# Variants of a minibinder against adenine DNA glycosylase

The target was adenine DNA glycosylase from Actinomycetes.

Target sequence: MLQQTPVSRVLPAYEAWLHRWPTPAALAADSRGEAVRMWGRLGYPRRALRLHESAVAIVEQHGGQVPPDVTDLLALPGIGAYTARAVAAFGFGQRQAVVDTNVRRVAGRLVAGEGRLTPSAAGDLALVEPLLPEEPATAARLSVALMELGALVCTARSPLCPACPVAARCAWRRAGYPAPDVPPEPAQTYAGTDRQVRGLLLGVVRAADRPVPAAALDAVWSDDAQRIRALEALVTDGLIHPLQNGTYALPF

Starting binder sequence: QPIDWVPLALFGFRQNYRRGKARGESDERLRRQFARFLRHFADTDPEARAFLDRVLADPDALERLFG

A model of the two together, with the target as the first chain:
């Protein structure tokens, strides 16, 4: 969530979400459609469906309590390595390598002498785990410090190396700041108008208090082929549910 | 170890100090938090021991370090 969405946009939605669903059981008891509605305009709305599925799995398989074990966390729908380790470290006090894009950059520069690294679950763990002390609470605080170091000092562009608190042991500095041999990750762009059309269609259904007639969706976009394709993609993704009377609603 | 943990810890706690001050937390509460954190290093790192002793002795230590 936070890596691809600005914090200022996420925080109000996060607070509303927790007010509505303070526990996994509360979320699991509500509809997938309400999860999509409360996700709002955050982007990547299939993540709301995955969070709902994870809440259901927690209720059904873990007694309504978020499991502490990383293996159990990884088995939850939509939970990747970063989220599983972050929950284990910050929620359950475990010693875990918590690697976001900032920490990967810092560890790559400090340990490997590389200005930029390609994401790799095994590589991330191997680089970051030795940076952490053995005591779990201290390791968790230092993980946060590594994230902040990457955000404030060891930035992707124009890093503030004279101000870096760990410069003395930085392999990248010792090597003379060699240019990266891995291209930067491409910026996310609209892929033409298809993503825009899906967003407009979902927006109409999300804003409605009742099932939306097909005519209301037809009015959203003038290119019929593109609109029909986008609507079909939303139905296939489970974000919109067609009803027998020809109307459309959020999934139950 | 691949890095010096105490300089990283001081950097991390500077950010915690600034956030706490912005939220209106007292210097005394922040000082206790920092002292508790430093105790994890103090038995094995003389620099951490010196910082811990200074923080415990001086009510203004955080303002001098991070202000």
């Amino acid at each position: 969530m936070l890596q691809q969405t600005p914090v200022s946009r996420v925080l109000p939605a996060y607070e509303a979400w927790l007010h509505r669903w303070p526990t996994p059981a509360a979320l699991a008891a509500d509809s997938r459609g309400e999860a999509v509605r409360m996700w709002g305009r955050l982007g990547y709305p299939r993540r709301a469906l995955r969070l709902h599925e994870s809440a259901v799995a927690i209720v059904e398989q873990h007694g309504g309590q978020v499991p502490p074990d990383v293996t159990d966390l990884l088995a939850l729908p939509g939970i990747g390595a970063y989220t599983a380790r972050a929950v284990a470290a910050f929620g359950f006090g475990q010693r875990q390598a918590v690697v976001d894009t900032n920490v990967r950059r810092v560890a790559g520069r400090l340990v490997a002498g590389e200005g930029r690294l390609t994401p790799s679950a095994a590589g991330d763990l191997a680089l970051v785990e030795p940076l952490l002390p053995e005591e779990p609470a201290t390791a968790a605080r230092l993980s946060v410090a590594l994230m902040e170091l990457g955000a404030l000092v060891c930035t992707a562009r124009s890093p503030l190396c004279p101000a870096c608190p760990v410069a003395a042991r930085c392999a990248w500095r010792r090597a003379g700041y060699p240019a990266p041999d891995v291209p930067p990750e491409p910026a996310q762009t609209y892929a033409g108008t298809d993503r825009q059309v899906r967003g407009l269609l979902l927006g109409v259904v999300r804003a409605a208090d009742r099932p939306v007639p097909a005519a209301a969706l037809d009015a959203v976009w003038s290119d019929d082929a593109q609109r029909i394709r986008a609507l079909e993609a939303l139905v296939t993704d489970g974000l919109i549910h067609p009803l027998q009377n020809g109307t459309y609603a959020l999934p139950f | 170890q691949p890095i010096d943990w105490v300089p990283l810890a001081l950097f991390g706690f500077r950010q915690n100090y600034r956030r706490g001050k912005a939220r209106g937390e007292s210097d005394e509460r922040l000082r206790r938090q920092f002292a508790r954190f430093l105790r994890h290093f103090a038995d094995t790192d003389p620099e951490a021991r010196a910082f811990l002793d200074r923080v415990l002795a001086d009510p203004d230590a955080l303002e001098r370090l991070f202000g």

All structures and binding effects are model predictions, and experiments might show otherwise.

## 1. I3V, F13M and Q15K

Binder Ile3, in the N-terminal loop, rested on target Leu110 and Leu131. In helix 1, Phe13 lay against target Arg141, and Gln15 against target Glu148 and Leu152. Replacing all three was predicted to weaken binding greatly. No reliable complex emerged, so the cause remained unclear, and the starting design stayed the current lead.

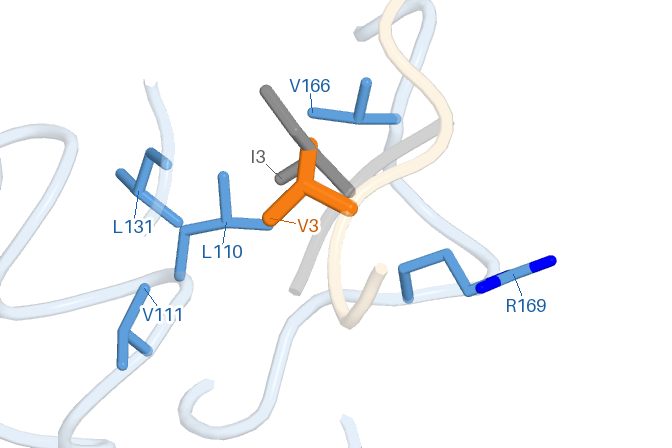
I3V, with the old side chain gray, the new one orange, and target residues including Leu110 and Leu131 blue. Only one of the repeated predictions is pictured each time, with dashes for its possible hydrogen bonds; the discussion ignores those that don't recur across predictions.

## 2. P2Y, I3F, W5Y and N16E

Besides Ile3, this variant replaced Pro2, which touched target Pro130 and Leu131, and Asn16, which grazed target Arg141. It also replaced Trp5, which hydrogen-bonded to the target's Leu131 backbone and covered Leu132, Pro133 and Leu142. It was predicted to bind worse. Phe3 added target Val166 and Glu16 paired with Arg141, but Tyr2 lost the proline's contacts, and Tyr5 kept the hydrogen bond while leaving Leu132. The losses may have outweighed the gains.

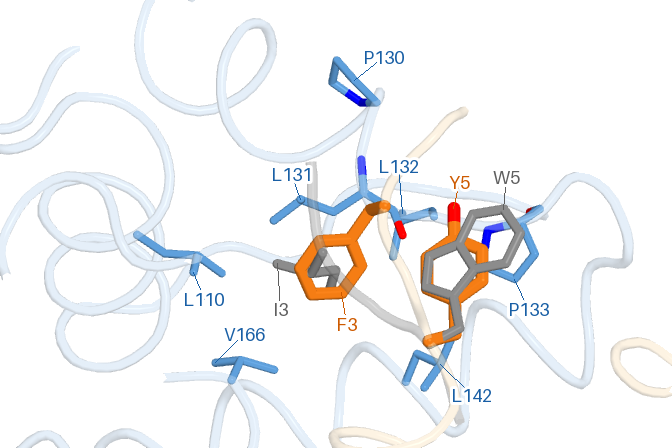
W5Y and I3F, with target residues including Leu110, Leu131, Pro133 and Leu142.

## 3. W5Y, P7S, G12V and R19Y

Trp5 was replaced along with three other helix 1 residues. Pro7 touched target Pro165, Gly12 skimmed target Ala145 and Glu148, and Arg19 formed a salt bridge with that glutamate. By the model, the variant was far less likely to bind. It could not be placed with confidence. Valine may have crowded the space at position 12, although no replacement was isolated.

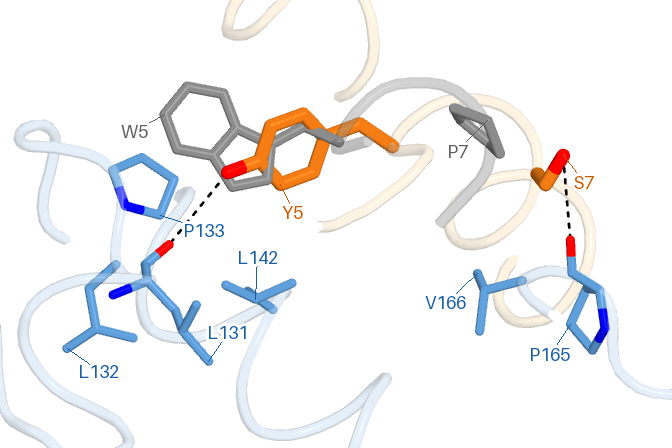
W5Y and P7S, with target residues including Leu131, Leu142 and Pro165.

## 4. F41I

Phe41, in binder helix 2, leaned on target Thr138. Isoleucine left predicted binding essentially unchanged and was not retained. It made the same contact, suggesting that an aromatic ring was not required here.

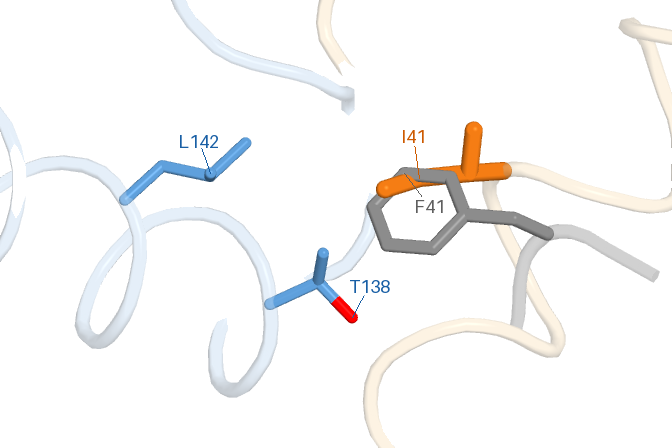
F41I, with target Thr138 and Leu142.

## 5. Q1W

The binder's first residue, Gln1, made a backbone hydrogen bond to target Arg169. Tryptophan was predicted to weaken binding. The binder adopted a different pose, with Trp1 against target Tyr14, perhaps because the large ring favored another surface.

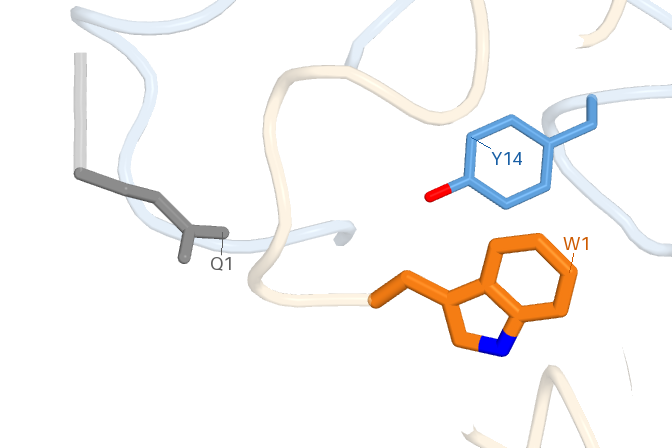
Q1W and target Tyr14, with the old binder superimposed on the new pose.

## 6. E28D, Q33D, L38F and V55I

Binder Glu28, Gln33 and Leu38 in helix 2, and Val55 in helix 3, had no persistent target contacts. The variant was predicted to bind better and became the current lead. Asp33 formed a salt bridge with target Arg141, and binder His40 reached target Thr138. The charge pair was a plausible cause, though the other replacements, still off the interface, could have contributed.

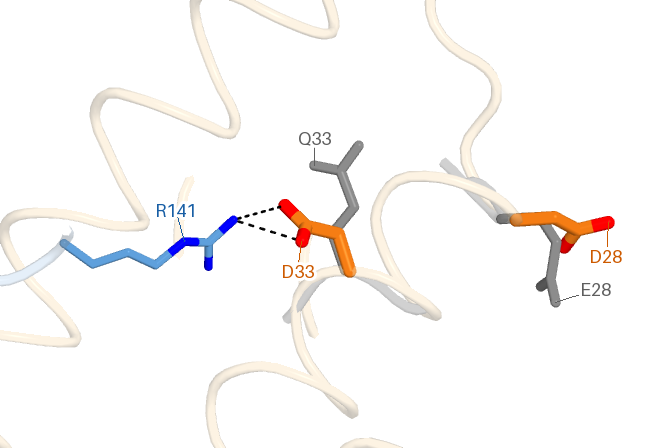
Q33D and E28D, with target Arg141.

## 7. Q15R

Binder Gln15, which lay across target Glu148 and Leu152, was now replaced alone. The variant was predicted to bind much worse. Arg15 gained a salt bridge with Glu148 but left Leu152, and binder Ile3 lost its hydrophobic contacts. A long cationic side chain apparently disturbed the fit despite the complementary charge, consistent with the earlier variant containing Q15K.

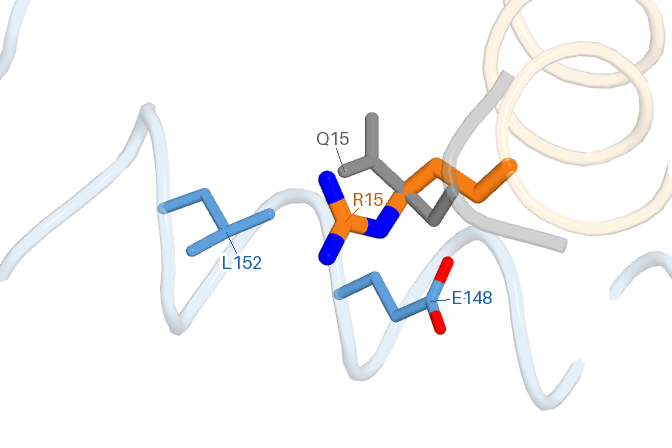
Q15R, with target Glu148 and Leu152.

## 8. N16D

Asn16, in binder helix 1, only brushed target Arg141. Aspartate was predicted to strengthen binding and was carried forward. Asp16 formed a salt bridge with Arg141, which probably outweighed its closeness to the negative target Glu148 and the loss of binder Ile3's contact with target Val166. Glu16 had formed the same bridge in variant 2, where other replacements may have masked a benefit.

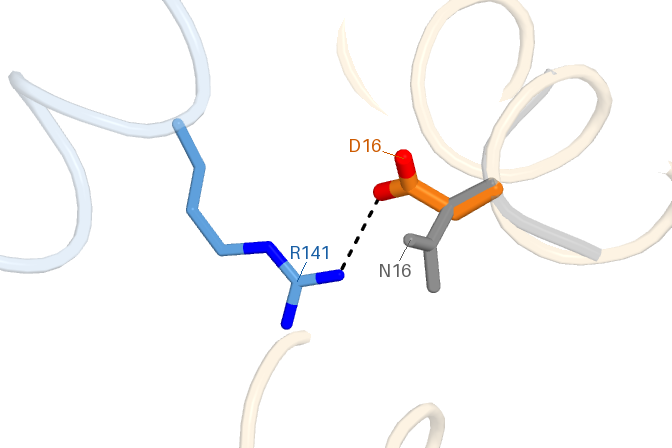
N16D, with target Arg141.

## 9. Q1M, P2S, L8F and D33R

In the current lead, Gln1 grazed target Arg169, Pro2 touched target Pro130 and Leu131, and Asp33 paired with target Arg141. Leu8, in helix 1, nestled among target Leu142, Ala145 and Leu146. The replacements made binding far less likely, by the model. No dependable pose was found. Crowding by Phe8 and repulsion between Arg33 and Arg141 were both possible explanations.

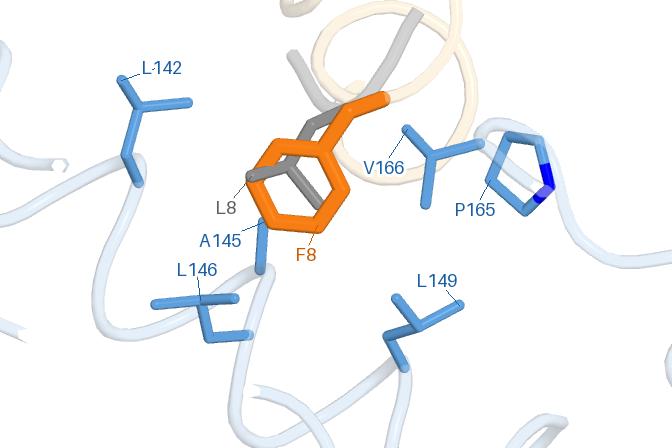
L8F, with target residues including Leu142, Ala145 and Leu146.

## 10. D4V

Asp4, in the binder's N-terminal loop, lay against target Arg169 in a salt bridge. Valine was predicted to weaken binding sharply. Val4 still touched Arg169 but could not pair with its charge. Binder Pro2 left target Pro130 and Leu131, and Ile3 left target Leu110, suggesting that the bridge had anchored the loop.

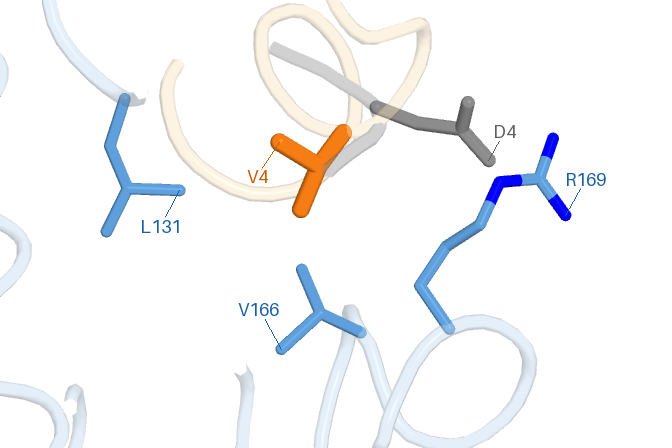
D4V, with target Leu131, Val166 and Arg169.

## 11. D16K

This replacement reversed the charge of binder Asp16, which paired with target Arg141 near target Glu148. The variant was predicted to bind far worse. Lys16 found no stable partner, not even Glu148, while binder Pro2 and Trp5 lost contacts. Pairing with Arg141 seemed to matter more than relieving repulsion from Glu148.

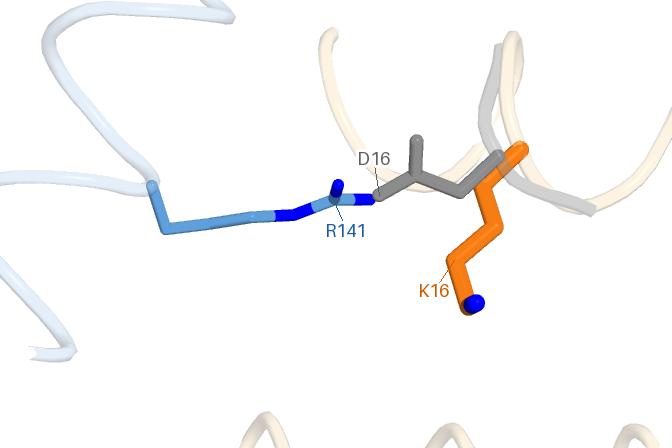
D16K, with target Arg141.

## 12. D4L, D33N and H40S

Binder Asp4 and Asp33 formed salt bridges with target Arg169 and Arg141, respectively, and His40 in helix 2 touched target Glu135 and Thr138. The model rated this variant much less likely to bind. Leu4 contacted target Leu110, Val166 and Arg169, and Ser40 hydrogen-bonded to Thr138, but Asn33 disengaged and binder Pro2 and Ile3 again lost contacts. The new interactions apparently could not make up for the missing charge pairs.

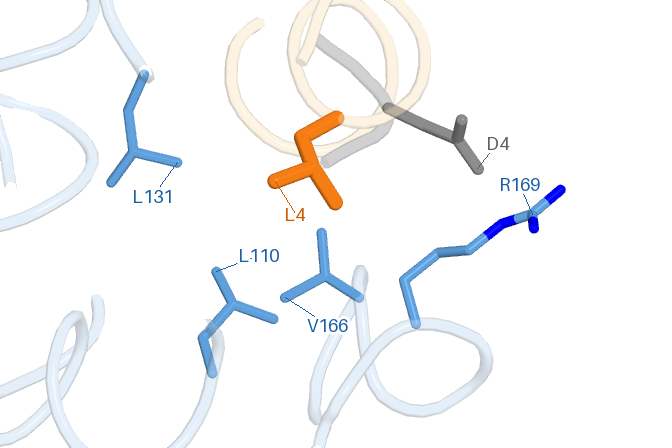
D4L, with target Leu110, Leu131, Val166 and Arg169.

## 13. F11H

Phe11, in binder helix 1, sat among target Glu148, Leu149, Leu152, Val153 and Pro165. Histidine was predicted to weaken binding severely. The complex became uncertain, probably because a smaller, more polar ring poorly suited this largely hydrophobic patch.

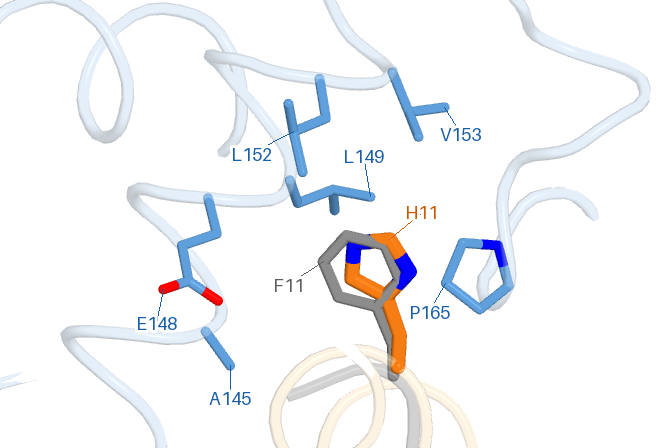
F11H, with target residues including Leu149, Leu152, Val153 and Pro165.

## 14. D16F

Binder Asp16, partner of target Arg141, was exchanged for an aromatic residue. Much worse binding was predicted. Phe16 made no lasting contact, binder Asp33 lost its own bridge to Arg141, and Pro2 left target Pro130 and Leu131. As with lysine, removing the acid appeared to unsettle contacts beyond position 16.

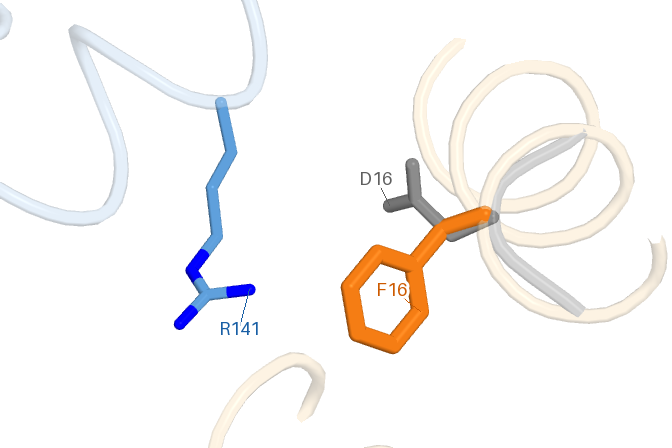
D16F, with target Arg141.

## 15. G20A, D27L and F51Y

Binder Gly20, Asp27 and Phe51, in helices 1, 2 and 3, lacked sustained target contacts. The variant was predicted to bind better and became the current lead. The new residues also stayed off the interface, but binder Phe37 picked up target Thr138 and Leu142, and Phe41 reached target Pro133. The effect was presumably indirect. Alanine may have steadied helix 1, but its contribution was not isolated.

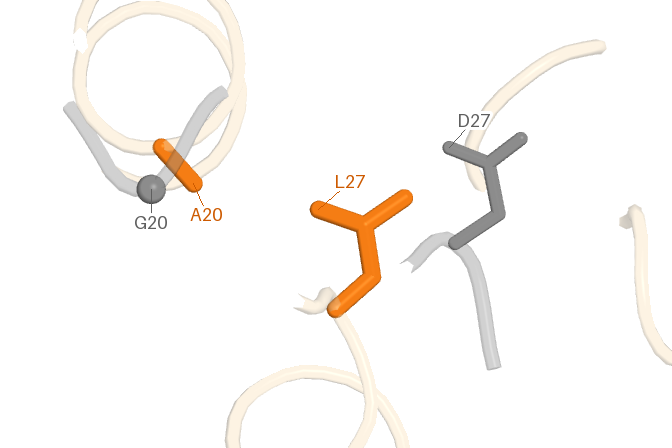
G20A and D27L, with no target residue near enough to be drawn.

## Final design and target preferences

Variant 15 was the best overall and was predicted to bind far better than the starting design. It carried N16D, G20A, D27L, E28D, Q33D, L38F, F51Y and V55I.

Final binder sequence: QPIDWVPLALFGFRQDYRRAKARGESLDRLRRDFARFFRHFADTDPEARAYLDRILADPDALERLFG

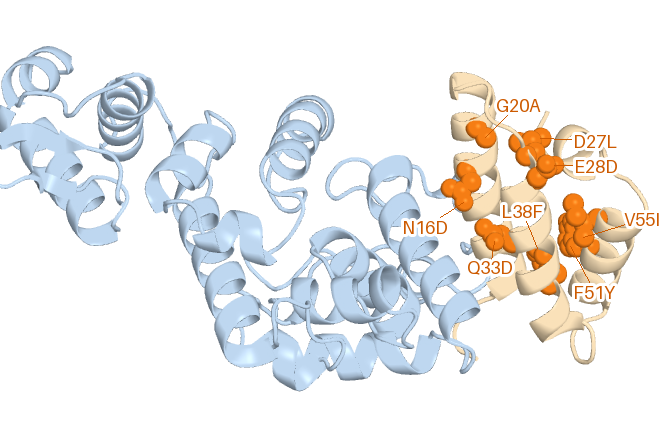
The final complex, with the target pale blue, the binder pale orange, and side chains that differ from the start as orange spheres.

The predictions favored a hydrophobic face on binder helix 1, with Trp5 near target Leu131 and Pro133, Leu8 against target Leu142 and Leu146, and Phe11 against target Leu149, Leu152 and Val153. Of these, only Phe11 was tested alone. Binder Pro2 and Ile3 extended this face, and position 41 accepted either phenylalanine or isoleucine.

Around that face, the model preferred acids opposite the target's arginines: Asp4 for Arg169, and Asp16, probably with Asp33, for Arg141. It also preferred neutral glutamine at binder position 15. The predictions argued against removing those acids, or placing a long cation at 15, a polar ring at 11 or tryptophan at 1.